Interviewer: The target is a 2Fe-2S ferredoxin from Pseudomonadota.
Target sequence: MAPSYDFHIFICQNQRDESHPLGCCLSKGSDKLLDYMKTRVKELGIKNIRINKSGCLDQCKKGPALVIYPEGIWYSPQSVEDIEEIIQSHLLKRKPIEHLFIN
Starting nanobody: EVQLVESGGGLVQPGGSLRLSCAASGFPITNNVMAWFRQAPGKEREFVAESVAPSYIEYGASVVGRFTMSRDDSKNTVYLQMNSLRAEDTAVYYCAARSFSSRGRNYDYWGQGTLVTVSS

Predicted structure:
Amino acid sequence: MAPSYDFHIFICQNQRDESHPLGCCLSKGSDKLLDYMKTRVKELGIKNIRINKSGCLDQCKKGPALVIYPEGIWYSPQSVEDIEEIIQSHLLKRKPIEHLFIN
Amino acid sequence: EVQLVESGGGLVQPGGSLRLSCAASGFPITNNVMAWFRQAPGKEREFVAESVAPSYIEYGASVVGRFTMSRDDSKNTVYLQMNSLRAEDTAVYYCAARSFSSRGRNYDYWGQGTLVTVSS
Repeated sequence: MAPSYDFHIFICQNQRDESHPLGCCLSKGSDKLLDYMKTRVKELGIKNIRINKSGCLDQCKKGPALVIYPEGIWYSPQSVEDIEEIIQSHLLKRKPIEHLFIN
Repeated sequence: EVQLVESGGGLVQPGGSLRLSCAASGFPITNNVMAWFRQAPGKEREFVAESVAPSYIEYGASVVGRFTMSRDDSKNTVYLQMNSLRAEDTAVYYCAARSFSSRGRNYDYWGQGTLVTVSS
């Protein structure tokens, strides 16, 4: 039986020159956010999610960018606290966190 | 009603150890960033340690390597293990809490503090 995931999560790890006008998600700390999320999900015993790196999600101006499927909801987490809110509400309670949405 | 109660302070010799506890009531610590601060007489309040999650803890430069913060979410309690104590660690130690949505290190809830005195 193929693995069954309730959520597929993509976190932008796009790299650009730091002087790029749009910036990049990696220079805005998306690697720290990815590491936090993976560690925390494992620590909480959450089994039915897939956390993926991705290249450019075309949101680097608003980044770091994170999207969760199947809902197709886009977030711009700025800190590990924002990631924790996403975990506690969206992943555990199935309630998206509106104040973190990408505008 | 939200309450943070520190305990475990006291008089200790230089090089000694103490373990502080902070019991939280009125809110679950799982929904909060928990922290320790200290204030020596005549000085500004100093950041000691901050825990976003049991596995995600940051320390102030003056205590890194000597102090260990931990939290037990099931007991709604945080701890500060203080080793290799020095005279400059003498202070009132405060437990604090903030929500995940608050920005910066502005803490909303504070305990009354517990005095730690390091003296020969």
Everything said here about structure or binding comes out of a model; none of it is measured. Counting residues straight along each chain, take F100Y, in the binder's CDR3 loop. Does binding survive it intact?

Designer: Yes, F100Y is predicted to leave binding about where it was, so the baseline stays as it is. In the baseline, F100 lies against the target's E81 and E84. Y100 shifts along to the target's E84, E85 and Q88, while the binder's Y56 loses its contact with the target's K32. My inference is that either aromatic ring can cover this patch, so one set of contacts roughly pays for the other.

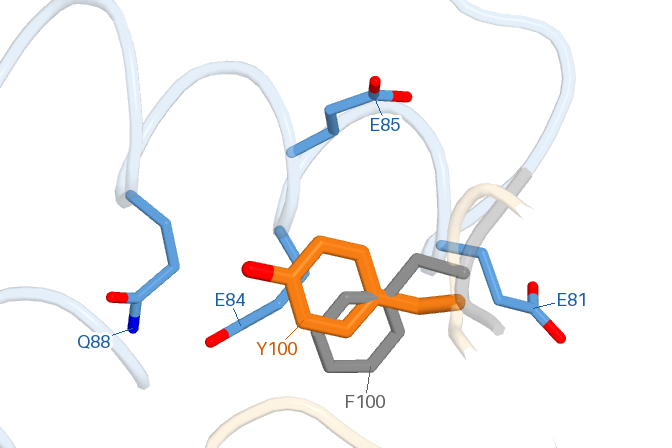
F100Y beside target residues E81, E84, E85 and Q88, with the old side chain in gray, the new one in orange and the target in blue. These views use one predicted model apiece and draw its polar contacts as dashes; the text counts only contacts that most of the models share.

Interviewer: Next door in CDR3 is S101. Estimate whether S101I improves, impairs or maintains binding.

Designer: S101I likely maintains it, and the baseline is again unchanged. S101 only grazes the target's E85. I101 rests properly against that residue, and the binder's F100 also reaches the target's Q88. The extra contact earns nothing clear in the prediction, perhaps because a greasy side chain gains little from an acidic partner.

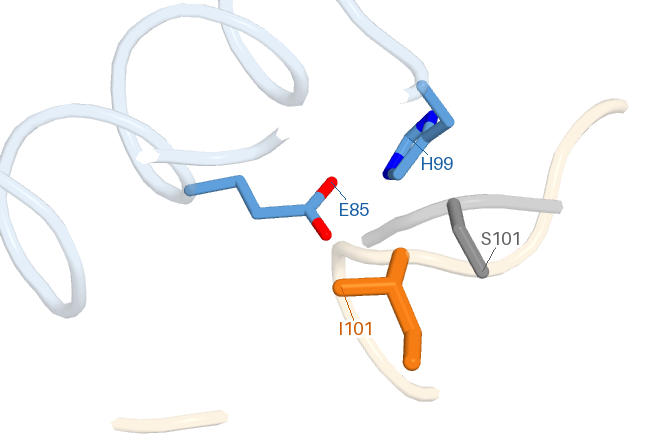
S101I, with target residues E85 and H99 drawn.

Interviewer: Now three mutations together: S55D and E58Y in CDR2, and F100L in CDR3. What consequence do they have for binding?

Designer: With S55D, E58Y and F100L, binding is predicted to become weaker, so none is kept. In the baseline, S55 hydrogen-bonds to the target's E43 through both its backbone and its side chain, E58 brushes the target's K32, and F100 covers the target's E81 and E84. The model can't place this mutant reliably, so its new contacts are unknown. One plausible culprit is D55, which would set a negative charge near the negative E43, but the trio can't be separated.

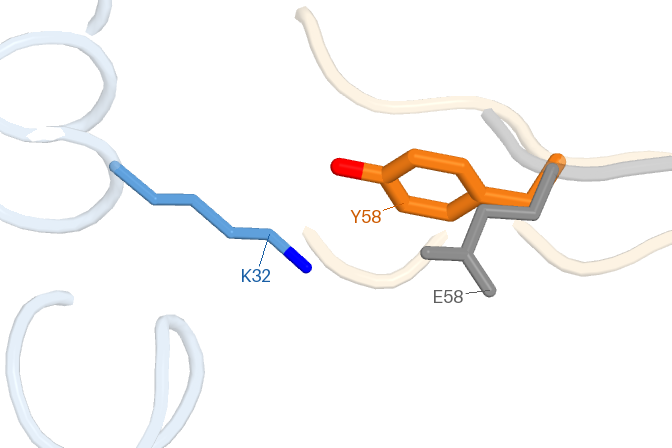
E58Y laid onto the baseline's pose, with target residue K32 drawn.

Interviewer: Another trio: V33N in CDR1, V52A in CDR2 and S101G in CDR3. Up, down or flat?

Designer: Down, by prediction, for V33N, V52A and S101G together, and the baseline stands. V52 is the substantial contact here, resting against the target's Y36, V80 and E81. V33 and S101 merely skim the target's E81 and E85. Again there is no trustworthy pose for the mutant. I suspect that alanine is too small to replace valine's greasy surface, though the other two changes may share the blame.

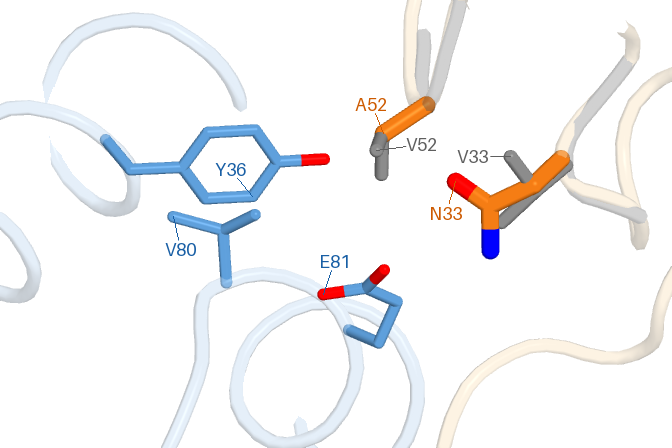
V52A and V33N laid onto the baseline's pose, with target residues Y36, V80 and E81 drawn.

Interviewer: How would you characterise the impact of T30R in CDR1, A53S in CDR2 and S99T in CDR3 on the bound state?

Designer: The bound state is predicted to be stabilised by T30R, A53S and S99T, and all three join the baseline. T30 has no steady contact, whereas R30 comes within light reach of the target's R40, E84 and Q88. S53 keeps A53's contact with the target's R40 but gives up Y36. Residue 99 touches nothing before or after, and the binder's Y56 loses the target's K32. R30's positive charge near E84 may help, but the contacts are modest and can't apportion the gain.

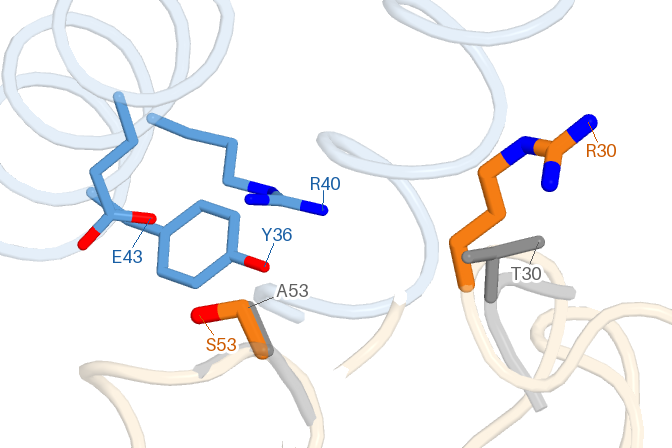
A53S and T30R, with target residues Y36, R40 and E43 drawn.

Interviewer: I'm working through a panel of designs and would value your view: do N31F in CDR1 and V52L in CDR2 make the binder stick better?

Designer: Yes, N31F and V52L together are predicted to improve binding, and both are carried forward. N31 only skims the target's Q88. F31 settles against the target's L44 and Q88, and its backbone hydrogen-bonds to Q88. L52 keeps V52's contacts with the target's V80 and E81 but drops Y36. Nearby, the backbones of the binder's R30 and S55 gain hydrogen bonds to the target's R40 and E43, and P54 now touches E43. A likely contributor is F31's greasy ring meeting the equally greasy L44, although the pair isn't tested separately.

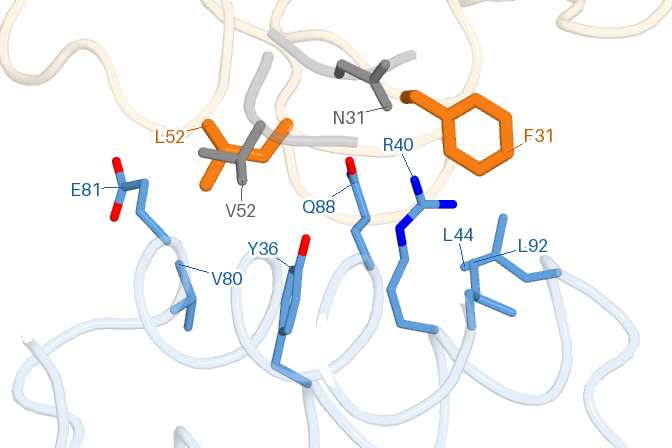
V52L and N31F, with target residues Y36, R40, L44, V80, E81, Q88 and L92 drawn.

Interviewer: Does binding survive S55Q and Y56Q in CDR2 plus F100L in CDR3?

Designer: No, S55Q, Y56Q and F100L are predicted to weaken it severely, and the baseline keeps its serine, tyrosine and phenylalanine. Those three hold, in order, the target's E43, then Y36 with V80, then E81 with E84. The model gives no dependable pose for the mutant. Two aromatic rings vanish at once, which probably costs a good deal of contact surface, but no single change can be charged with the loss.

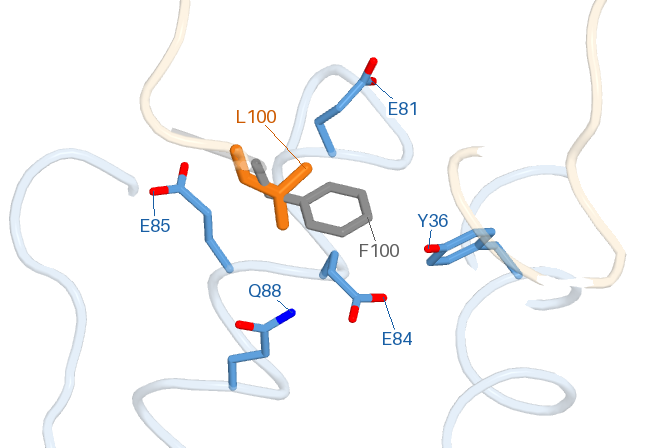
F100L laid onto the baseline's pose, with target residues Y36, E81, E84, E85 and Q88 drawn.

Interviewer: Estimate the effect of E58N, in CDR2.

Designer: E58N likely improves binding, and N58 enters the baseline. The contacts don't really explain it: neither E58 nor N58 steadily touches the target. Elsewhere, the binder's E50 no longer sits close to the target's like-charged E81, which should be a relief, but the binder's R103 loses a salt bridge with the target's D82. It may simply help to have one less negative charge facing a target surface rich in acidic residues.

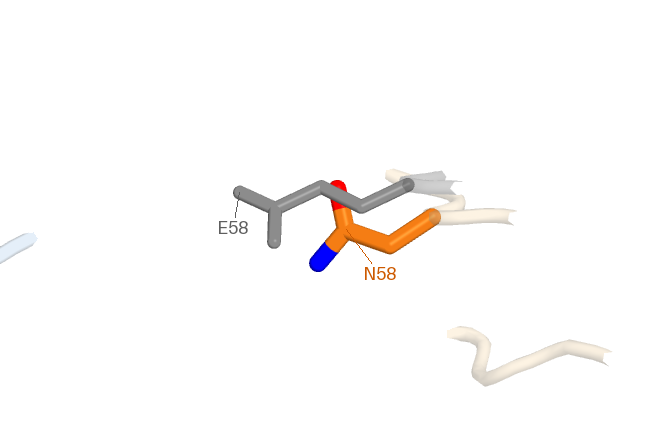
E58N, with no target residue close enough to be drawn.

Interviewer: What consequence do F100R and S101Y, both in CDR3, have for binding?

Designer: Binding is predicted to become far weaker with F100R and S101Y, so neither is kept. F100 covers the target's E81 and E84, and S101 grazes E85. On charge alone, an arginine among those acids sounds attractive. The mutant has no reliable pose to show what happens instead, but the result hints that the ring at 100 is worth more than a positive charge. Y101 could also be at fault.

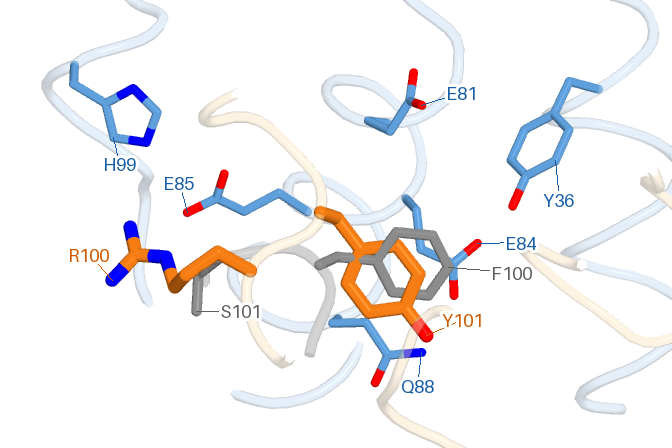
F100R and S101Y, with target residues Y36, E81, E84, E85, Q88 and H99 drawn.

Interviewer: Up, down or flat: binding after S101F?

Designer: Up, the model predicts, and S101F becomes part of the baseline. Where S101 only brushes the target's E85, F101 lies across E85, Q88 and S89. That broader contact is the likely reason, since this is a single mutation. It comes even though the binder's E50 is once more close to the target's like-charged E81.

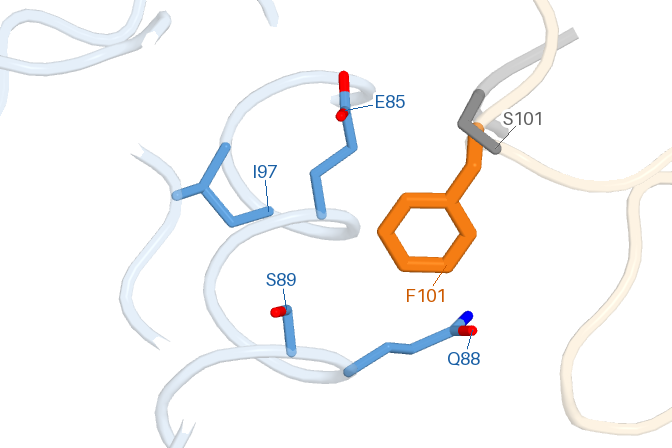
S101F, with target residues E85, Q88, S89 and I97 drawn.

Interviewer: How would you characterise the impact of Y56W, in CDR2?

Designer: The bound state is predicted to be strongly destabilised by Y56W, and Y56 stays. In the baseline it rests against the target's Y36 and V80. The mutant can't be placed with confidence, so the new contacts are unknown. Tryptophan is also aromatic but bulkier, and my inference is that this spot has no room for the extra size.

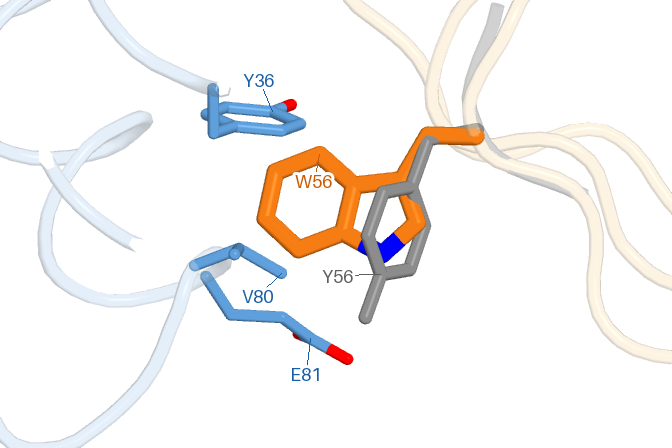
Y56W laid onto the baseline's pose, with target residues Y36, V80 and E81 drawn.

Interviewer: For the same panel: do F31S in CDR1, L52I in CDR2 and F101L in CDR3 make the binder stick better?

Designer: No, F31S, L52I and F101L together are predicted to make binding far worse, and the baseline is unchanged. S31 just skims the target's Q88, losing F31's hold on L44 and its backbone hydrogen bond. L101 keeps the target's E85 but not Q88 or S89. I52 actually touches more than L52, adding the target's Y36 and V80 to E81. The binder's R103 gains salt bridges with the target's D82 and E85, while R105 loses its own with E81. Losing two aromatic rings is the likeliest cause, though the three changes aren't separated.

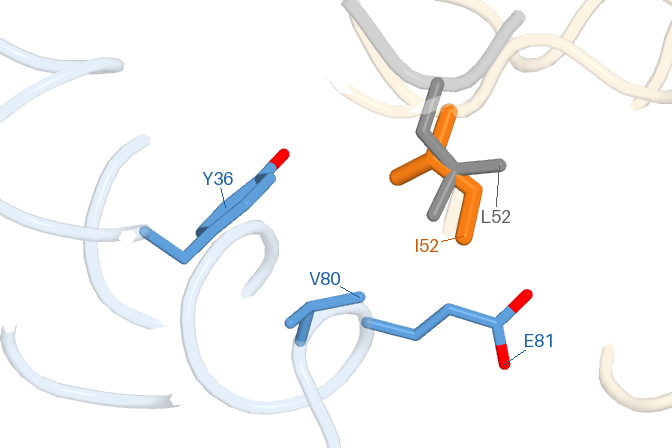
L52I, with target residues Y36, V80 and E81 drawn.

Interviewer: Does binding survive F101Y, in CDR3, intact?

Designer: No, F101Y is predicted to weaken it, so F101 remains. F101 covers the target's E85, Q88 and S89, but Y101 holds on to S89 alone. The two side chains differ only by a hydroxyl group, so the added polarity probably suits this spot poorly.

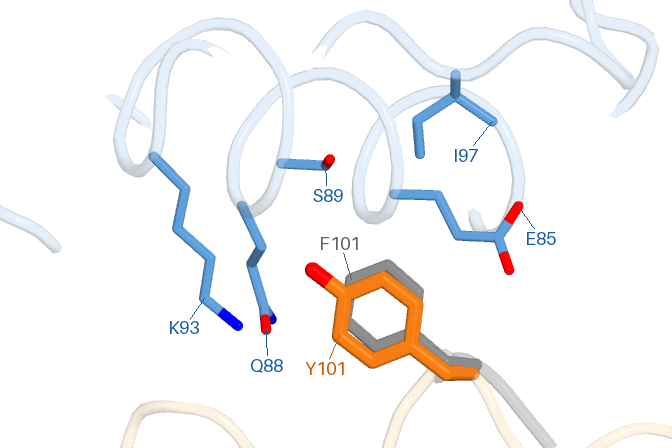
F101Y, with target residues E85, Q88, S89, K93 and I97 drawn.

Interviewer: Estimate whether S55N, in CDR2, improves, impairs or maintains binding.

Designer: S55N likely impairs it, and the baseline keeps S55. N55 still hydrogen-bonds to the target's E43 through its side chain and newly touches T39, but the backbone hydrogen bond to E43 disappears. Asparagine is larger than serine, and that extra size may push the loop out of its best position.

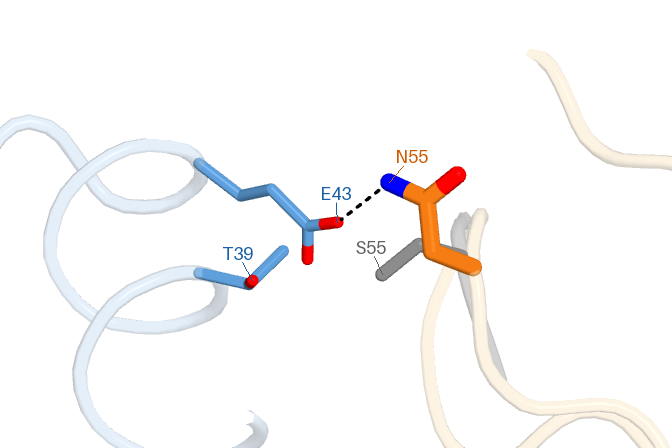
S55N, with target residues T39 and E43 drawn.

Interviewer: What consequence does R98K, in CDR3, have?

Designer: Binding is predicted to become weaker with R98K, so R98 is retained. R98 forms a salt bridge with the target's E81; K98 makes no steady contact. The binder's R103 picks up a salt bridge with the target's E85, evidently not enough to compensate. Both side chains are positive, so charge alone doesn't seem to do the job. Arginine's larger charged group may matter.

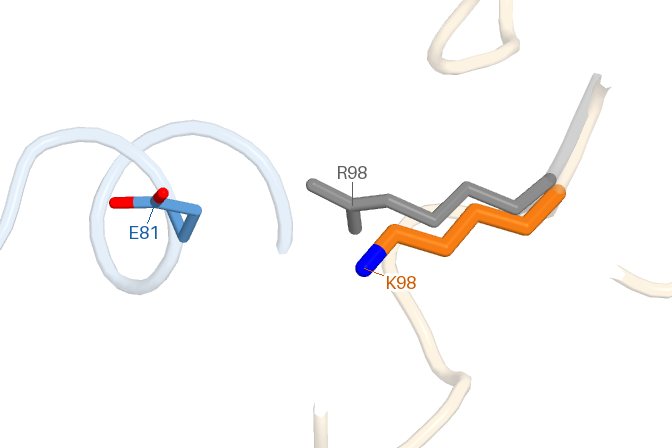
R98K, with target residue E81 drawn.

Interviewer: Up, down or flat for F31Y in CDR1, P54L in CDR2 and R105H in CDR3?

Designer: Down, by prediction, for F31Y, P54L and R105H together, and the baseline holds. Y31 repeats F31's contacts with the target's L44 and Q88. L54 keeps P54's contact with the target's E43 and adds a backbone hydrogen bond. At 105, a salt bridge with the target's E81 becomes a hydrogen bond. Histidine is usually less positively charged than arginine, so that swap is my leading suspect, not a proven one.

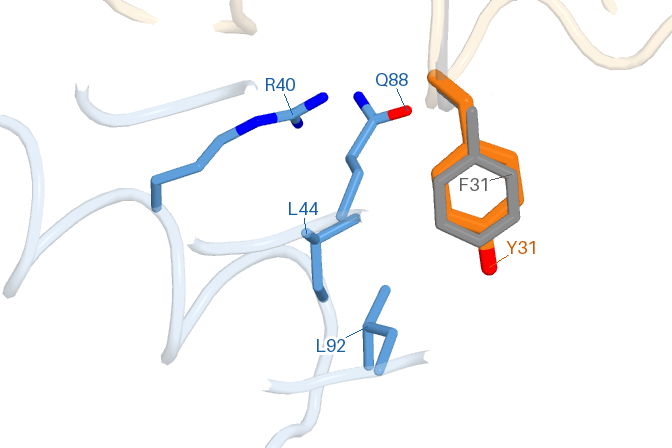
F31Y, with target residues R40, L44, Q88 and L92 drawn.

Interviewer: Which design ends up as the best, then?

Designer: The baseline carrying T30R, N31F, V52L, A53S, E58N, S99T and S101F. It is predicted to bind far better than the start, with moderate confidence in its interface.
Final nanobody: EVQLVESGGGLVQPGGSLRLSCAASGFPIRFNVMAWFRQAPGKEREFVAESLSPSYINYGASVVGRFTMSRDDSKNTVYLQMNSLRAEDTAVYYCAARTFFSRGRNYDYWGQGTLVTVSS

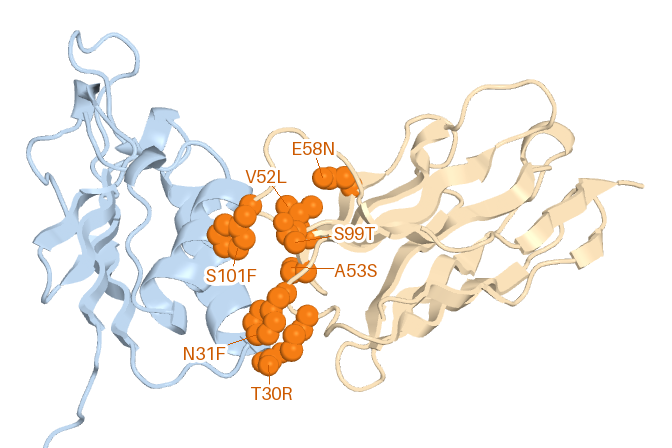
The whole final complex, with the target in pale blue, the binder in pale orange and the side chains that differ from the start as orange spheres.

Interviewer: So what does this target want from a binder?

Designer: The predictions favor a binder that lies across two target helices, one running through Y36, R40, E43 and L44, the other through V80, E81, E84, E85, Q88 and S89.

Aromatic side chains carry much of it. Position 101 has the clearest evidence: phenylalanine beats serine and tyrosine, while isoleucine is no better than serine. Position 100 accepts phenylalanine or tyrosine; leucine and arginine appear only in losing combinations. Position 56 favors tyrosine over the bulkier tryptophan. Phenylalanine at 31 looks useful against the target's L44, though it is never tested alone.

Position 52 seems to want a greasy side chain larger than alanine, but the choice between leucine and isoleucine is unsettled. Position 55 favors small serine beside the target's E43: asparagine alone does worse, and aspartate and glutamine occur only in losing groups.

For charge, keep arginine at 98 to pair with the target's E81; lysine falls short. Arginine at 105 probably helps in the same way, and arginine at 30 may contribute. Avoid needless negative charge facing this acidic surface: replacing E58 helps, and E50 still sits uncomfortably near E81. But don't trade a well-placed aromatic ring for a positive charge on principle, because the one mutant that tries it, alongside a second change, is predicted to do far worse.